Engineer: The target is UPF0292 protein LFW831_02820, from Archaea: MQDNRNNARQKGTYDVEALEELISALLEASGRGAVIIVEGRRDQESLRALGIPGPVITASHKPALALAEDLARAHREIIVLTDWDEKGEEMALQIEKHLRCSGSRGDVEIRSRLKRLVKKDIKDVESLSQYVGRMRELYGT

The starting binder is: DKKDKKDKKDKKGKKTPEEQLEEDEHQAEDYQQMIAFFARRVERINADSEEGAEARADAEYQYAYYAAEYAEFLARLQ

This is the structural model for those sequences.
């Protein structure tokens, strides 16, 4: 009983610290001009609420191949941040594959790390800003 | 049968005119935000070093890219 409570509190604190590191990495990349690919408008709004300043492009407005070709030509640093449900996983794989075929590379590591931290609680990027705020309130230092 | 008050789309899944206008306004605002972001980068990057000059040139390219995309978007609305 005691070990389970201590582990839950300690894990929550570590999760917030890891989450903050990933948000900071995303902010830094965006600040130097990285483009972030999300699924839709509400995901965009969530990232803006987190303070993301740079380009956030929605994937839902054109085929993944056309999107990847345009972005590979225009951007040096590309981050794929689609939702963590089955559709978002498929989109991330297709976009990253098309970027490779176009001679570029999409960063999927931030997405993967975020998934491990949040997947039990949320499945979409739309919810990320509120989730981060809630974790800061509960476990923030 | 009456649909729930949440249903805003027509029966064929097409966007309503209100939904299309809202999406177009959001897209215009997003283009403006991206253009402003790169304009500020161009202004603020110190280009005295080779790395700084390359970064500013990239920001200038990105500014022009999104300005052109915005112009094409506006043309499609007409």
């Amino acid at each position: 009983m005691q070990d389970n409570r201590n582990n839950a509190r300690q894990k929550g604190t570590y999760d917030v610290e890891a989450l903050e590191e990933l948000i900071s990495a995303l902010l830094e990349a965006s600040g130097r001009g990285a483009v972030i690919i999300v699924e839709g408008r509400r995901d965009q709004e969530s990232l803006r609420a987190l303070g993301i300043p740079g380009p956030v492009i929605t994937a839902s407005h054109k085929p993944a191949l056309a999107l990847a070709e345009d972005l590979a030509r225009a951007h040096r640093e590309i981050i794929v941040l689609t939702d963590w449900d089955e559709k978002g996983e498929e989109m991330a794989l297709q976009i990253e594959k098309h970027l490779r075929c176009s001679g570029s590379r999409g960063d999927v590591e931030i997405r993967s790390r975020l998934k491990r931290l949040v997947k039990k609680d949320i499945k979409d990027v739309e919810s990320l800003s509120q989730y981060v705020g809630r974790m800061r309130e509960l476990y923030g230092t | 049968d009456k649909k729930d008050k949440k249903d805003k789309k027509d029966k064929k899944g097409k966007k309503t005119p209100e939904e299309q206008l809202e999406e177009d306004e959001h897209q215009a605002e997003d283009y403006q935000q991206m253009i402003a972001f790169f304009a500020r980068r161009v202004e603020r990057i110190n280009a005295d070093s080779e790395e700084g000059a390359e970064a500013r040139a990239d920001a200038e390219y990105q500014y022009a890219y999104y300005a052109a995309e915005y112009a094409e978007f506006l043309a499609r609305l007409q």

Analyst: All structures and outcomes here come from a prediction model, and real binding may differ.

Engineer: Do Q33W and F37T together affect binding at all?

Analyst: Yes, predicted binding weakens greatly, and no reliable pose emerges. The starting binder's Gln33 rests against target Arg48, while its Phe37 covers target Gly31, Gly33, Pro53, Gly54 and Pro55. Threonine is probably too small to cover that patch, though the bulky tryptophan may also contribute.

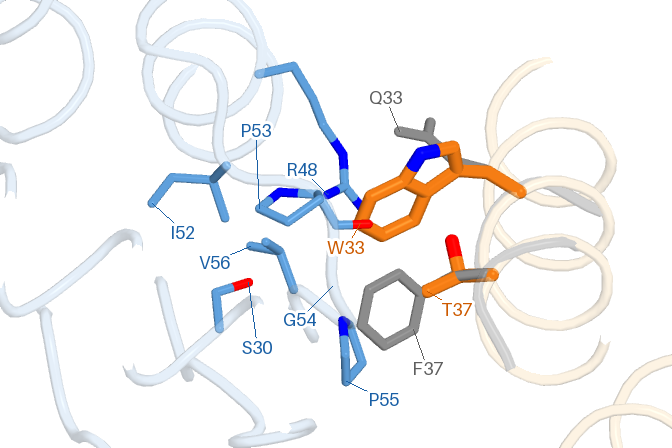
Q33W and F37T overlaid on the earlier pose near target Arg48 and Pro55, with old side chains gray, new ones orange and target residues blue. The close-ups each come from a single predicted structure, whose polar contacts are dashed; the text follows the consensus of the predictions, so the two can differ.

Engineer: Sort M34Y with Q62S: stronger, weaker or unchanged?

Analyst: Much stronger, by prediction, so this becomes the template for further mutations. On binder helix 2, Tyr34 keeps methionine's contact with target Pro55, reaches Ile57, and hydrogen-bonds to Gln44 and the Val56 backbone. On helix 3, Ser62 keeps glutamine's bond to the target's Ala74 backbone but loses the one to His75. Tyrosine's added contacts plausibly help, but the pose also shifts, and neither mutation is isolated.

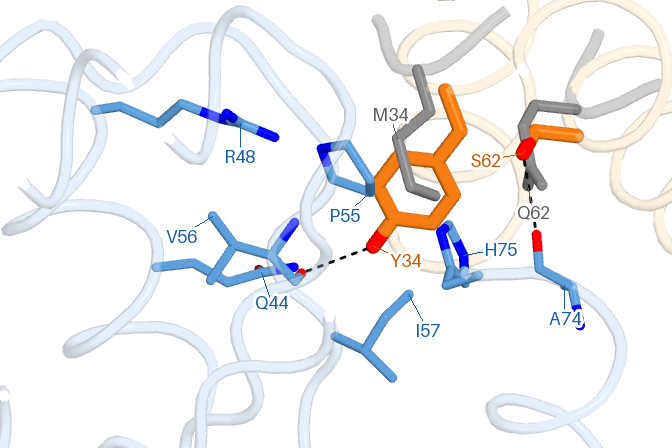
M34Y and Q62S near target Gln44, Val56, Ala74 and His75.

Engineer: I need at least the template's binding. Does Q33F with Y65F clear that bar?

Analyst: No, it is predicted to fall short. Binder residue 33 trades a hydrogen bond to target Arg48 for packing against Arg48 and Pro53. Phe65 retains tyrosine's contact with target Ala74 and adds Asp70. Losing the polar partner for Arg48 may be the cost.

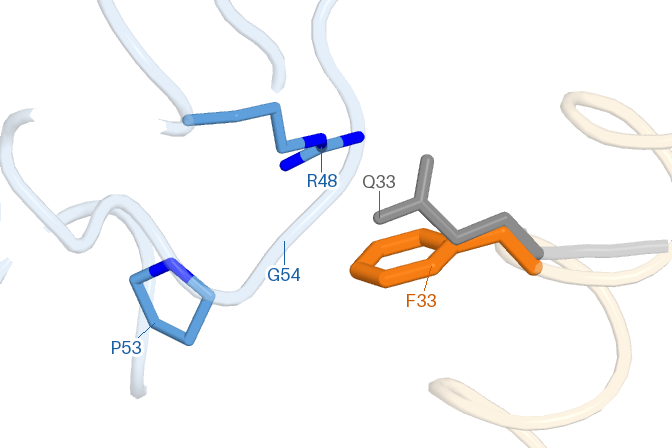
Q33F beside target Arg48 and Pro53.

Engineer: How does binding shift, if at all, with D30Q and Y65F?

Analyst: It shifts upward in the model, and both enter the template. Binder Gln30 bonds to target Gln44 as aspartate did, and Phe65 again adds Asp70. Binder Glu69 gains a salt bridge to target Lys62 but nears the like-charged Asp70. Y65F appears in a loss and a gain, so its own effect is unclear.

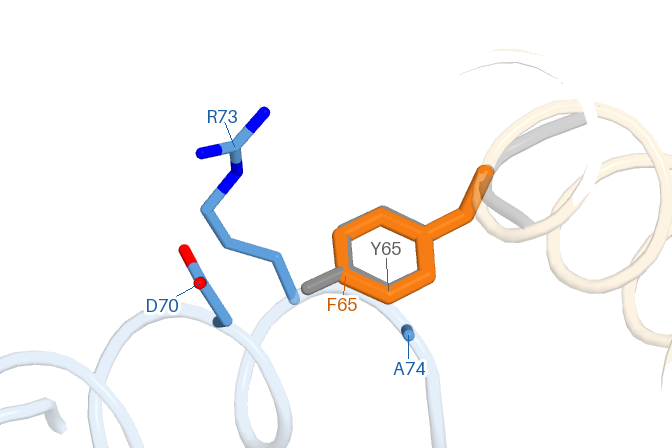
Y65F beside target Asp70 and Ala74.

Engineer: Do D4A and F65R do anything to binding?

Analyst: Yes, they sharply weaken predicted binding. Binder residue 4 has no lasting target contact either way. Arg65 keeps target Ala74 but leaves Asp70 and brings positive charge near Arg73, while binder Glu69 loses its salt bridge. Repulsion and poorer packing are likely causes.

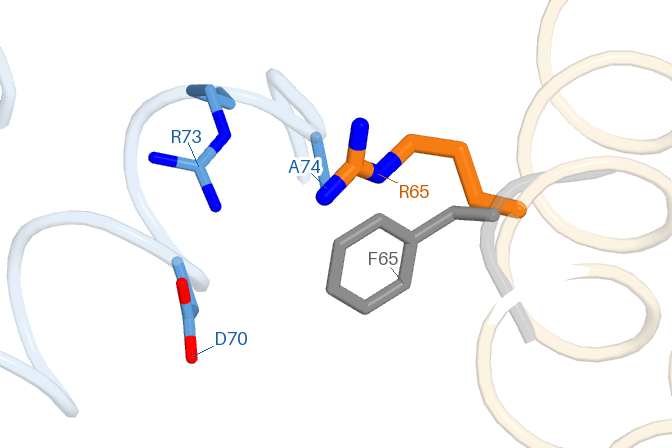
F65R near target Asp70, Arg73 and Ala74.

Engineer: Which bin for R41Y with E69K: stronger, weaker or unchanged?

Analyst: Far weaker in the prediction, with no dependable pose. In the template, binder Arg41 bonds to the target's Gly31 backbone and lies against Arg32. Tyrosine may not reproduce that bond, and reversing binder Glu69's charge could repel target Lys62. Either could be responsible.

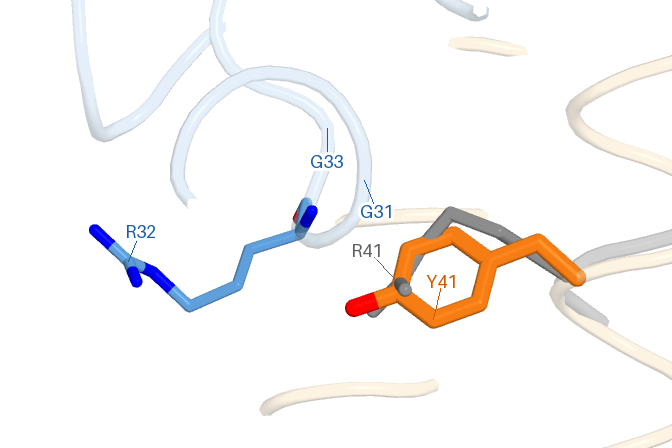
R41Y overlaid on the earlier pose near target Gly31 and Arg32.

Engineer: Does L21R at least equal the template?

Analyst: Yes, predicted binding roughly matches, so the template stays. Neither leucine nor arginine at this helix 2 position holds a target contact.

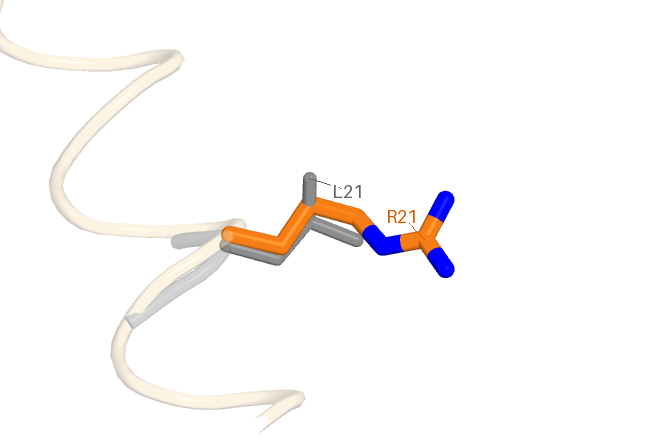
L21R, with no target residue close enough to draw.

Engineer: Which way does Y34I move binding?

Analyst: Steeply downward, the model predicts. Isoleucine still touches target Pro55 but loses Ile57 and the Val56 backbone bond, and binder Gln33 releases target Arg48. A short, branched side chain apparently cannot supply tyrosine's reach or hydrogen bonding.

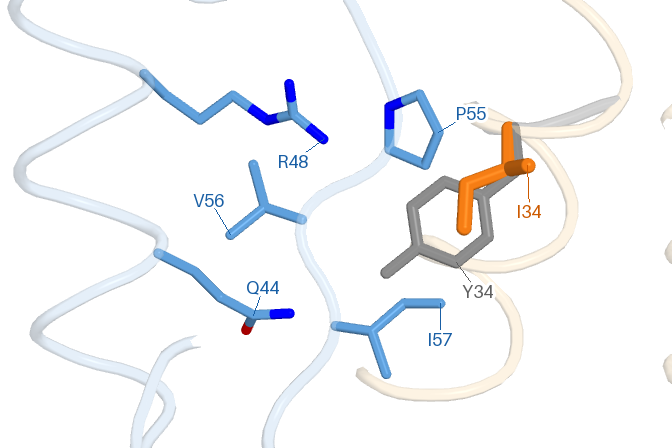
Y34I beside target Pro55, Val56 and Ile57.

Engineer: Do D1K and K5R have any effect?

Analyst: Not really; they are predicted to be about neutral and are left out. Binder residue 1 has no persistent contact either way. Lys5 lies against the like-charged target Arg42 and Arg5 does not, which seems to matter little.

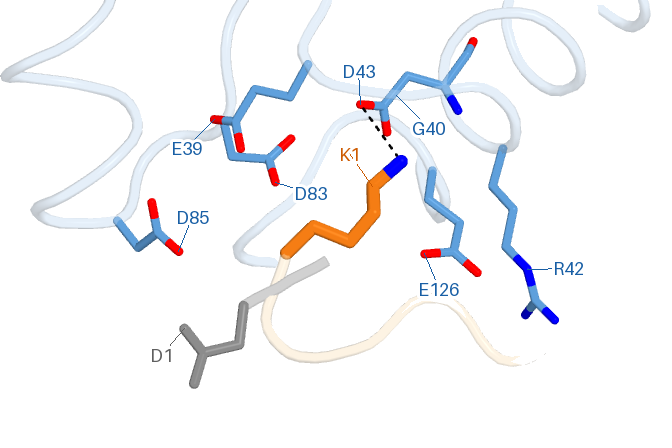
D1K near target Glu39, Arg42 and Asp43.

Engineer: Is Y61R stronger, weaker or unchanged?

Analyst: Stronger by prediction, and it joins the template. Binder Tyr61 lies against target Arg73 and Ala74, whereas arginine hydrogen-bonds to the Arg73 backbone, which plausibly suits a long, flexible donor. Binder Gln30 also gains a bond to target Arg48, while binder Glu54 and Tyr66 meet target Arg76 and Pro55, respectively.

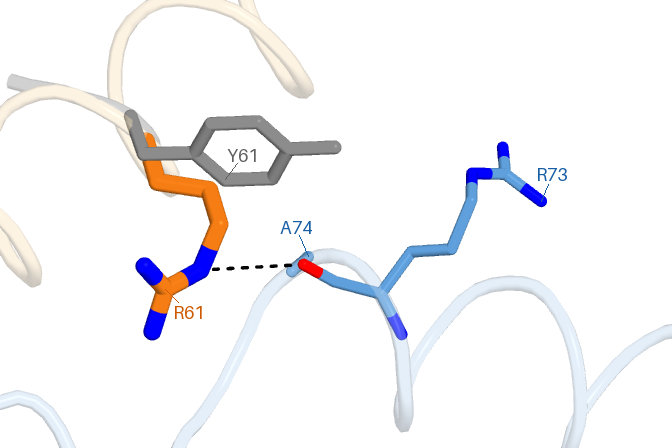
Y61R beside target Arg73 and Ala74.

Engineer: Does Y34M meet the template's standard?

Analyst: No, predicted binding falls far short. Methionine keeps target Pro55 and Ile57 but loses the Val56 backbone bond, and binder Gln30 and Gln33 both release target Arg48. Alongside Y34I, this suggests that hydrophobic contact alone cannot replace tyrosine.

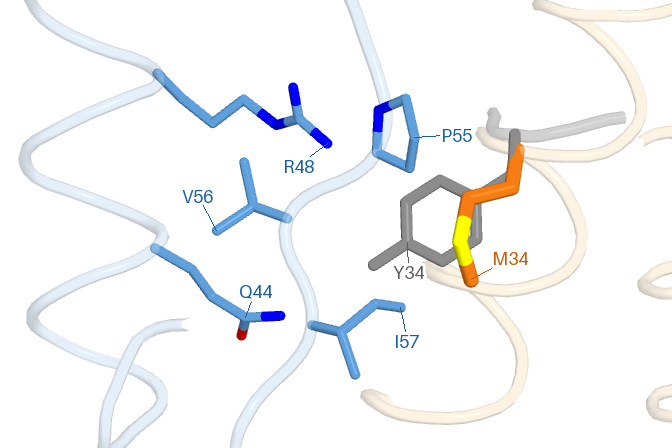
Y34M near target Arg48, Pro55, Val56 and Ile57.

Engineer: How does binding shift with R61W and Y66F?

Analyst: Hardly at all in the model, so the template stands. The pose moves, and Trp61 exchanges the bond to the target's Arg73 backbone for packing against Leu71, Ala74 and Arg76. Phe66 loses target His75, keeps Pro55, and adds Val35 and Leu71. New hydrophobic contacts may offset the lost hydrogen bonds.

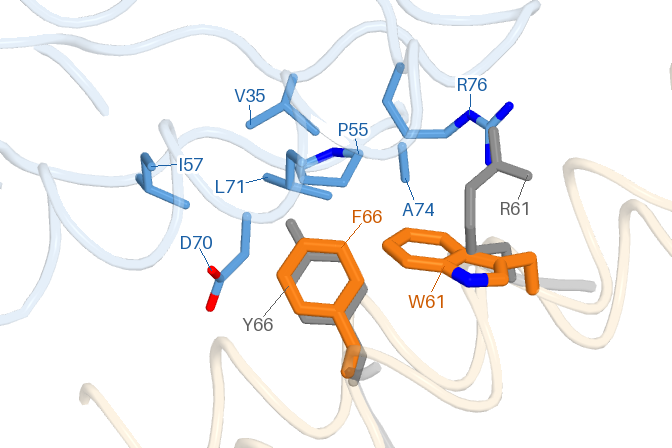
R61W and Y66F near target Val35, Pro55, Leu71 and Arg76.

Engineer: Do Y66H and E69Q alter binding?

Analyst: Yes, predicted binding drops greatly, and the pose shifts. His66 preserves tyrosine's bond to target His75 but loses Pro55. Gln69 removes the charge beside target Asp70 and only grazes it and Lys62. The smaller ring's lost packing is a plausible cause, though it is not isolated.

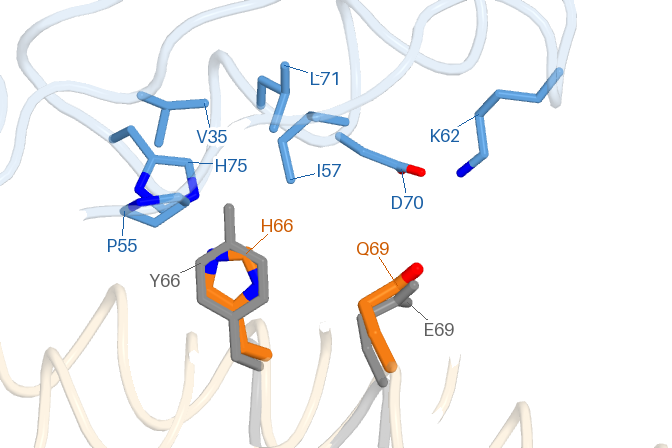
Y66H and E69Q near target Pro55, Lys62, Asp70 and His75.

Engineer: Where does E69G belong: stronger, weaker or unchanged?

Analyst: Essentially unchanged, by prediction, so it is not kept. Glycine removes the like charge near target Asp70 and makes no lasting contact. Binder Glu69 seems dispensable, which points toward Y66H in the previous design.

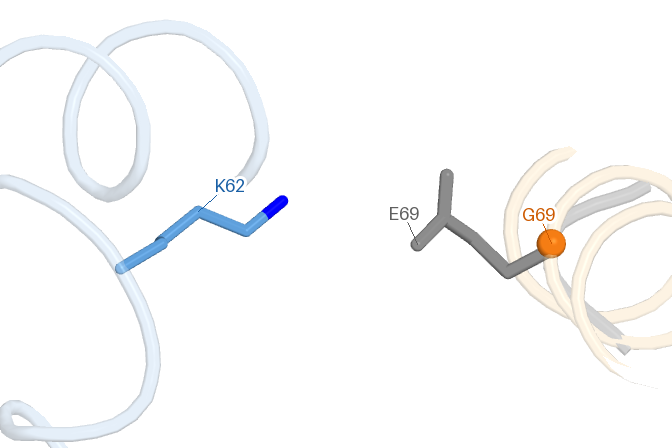
E69G near target Lys62.

Engineer: Does F65I hold the template's level?

Analyst: No, it is predicted to bind more weakly. Isoleucine keeps target Ala74 but loses Asp70, and binder Tyr66 slips off target Pro55. It probably covers less of the target helix than phenylalanine does.

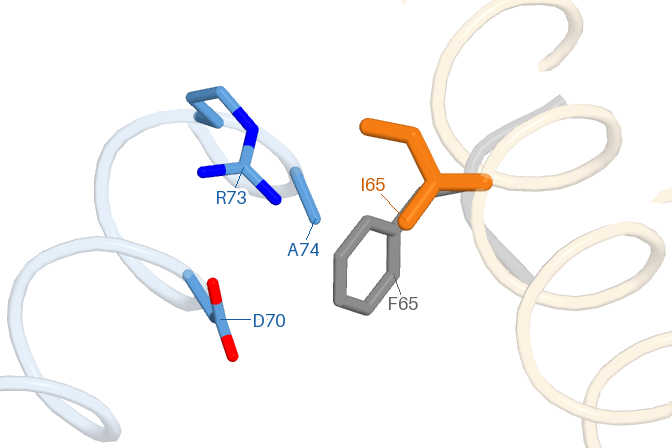
F65I beside target Asp70 and Ala74.

Engineer: How does binding respond to R61K with Y66N?

Analyst: It falls steeply in the prediction. Lys61 loses the backbone bond and only brushes target Arg73 and Ala74. Asn66 loses target Pro55 and scarcely reaches His75. Binder Ser62 gains a bond to that histidine, apparently too little to compensate.

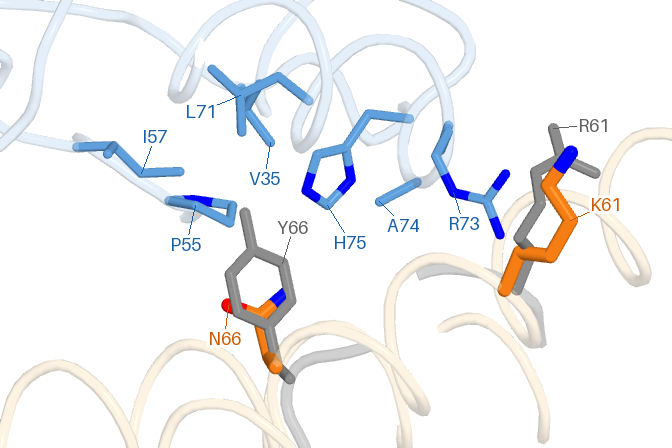
R61K and Y66N near target Pro55, Arg73 and His75.

Engineer: Does F65M make any difference?

Analyst: Yes, it weakens predicted binding. Methionine touches target Asp70 and Ala74 just as phenylalanine does, so those contacts don't explain it. Binder Gln30 and Glu54 lose target Arg48 and Arg76, respectively; perhaps the rigid ring helps seat the binder.

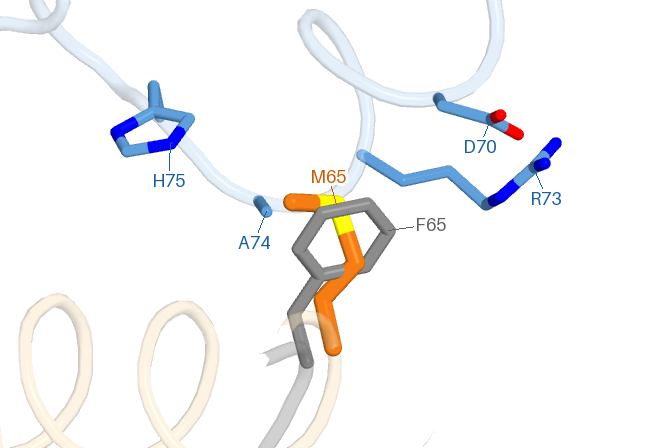
F65M beside target Asp70 and Ala74.

Engineer: Which design is best overall, and what does this target want?

Analyst: The template carrying D30Q, M34Y, Y61R, Q62S and Y65F, predicted to bind far better than the start: DKKDKKDKKDKKGKKTPEEQLEEDEHQAEQYQQYIAFFARRVERINADSEEGAEARADAERSYAFYAAEYAEFLARLQ

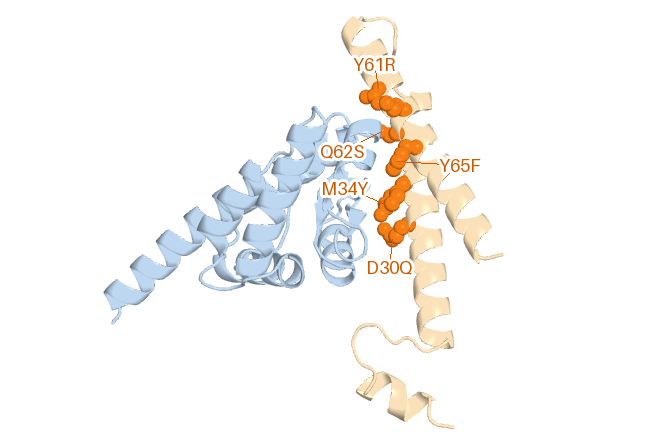
The final complex, with the target pale blue, the binder pale orange and mutated side chains as orange spheres.

Analyst: The predictions favor an aromatic core with polar contacts around it. On binder helix 2, Tyr34 has the clearest support, combining packing with a bond to the target's Val56 backbone. Phe37 and Phe38 cover the target's glycine and proline patch. Binder Gln30 and Gln33 bond to target Arg48, and binder Arg41 to the Gly31 and Arg32 backbone, though none of these five is varied alone.

On helix 3, the predictions favor Arg61 and Ser62 bonding to the target backbone at Arg73 and Ala74, Phe65 over target Asp70 and Ala74, and a large aromatic at 66 reaching target Pro55. Binder Glu54 and Asp58 form salt bridges with target Arg76. Binder positions 1, 5, 21 and 69 tolerate the neutral changes seen here. The predictions argue against aliphatic side chains at 34 or 65 and, less directly, against positive charge at 65 or smaller polar residues at 37 and 66.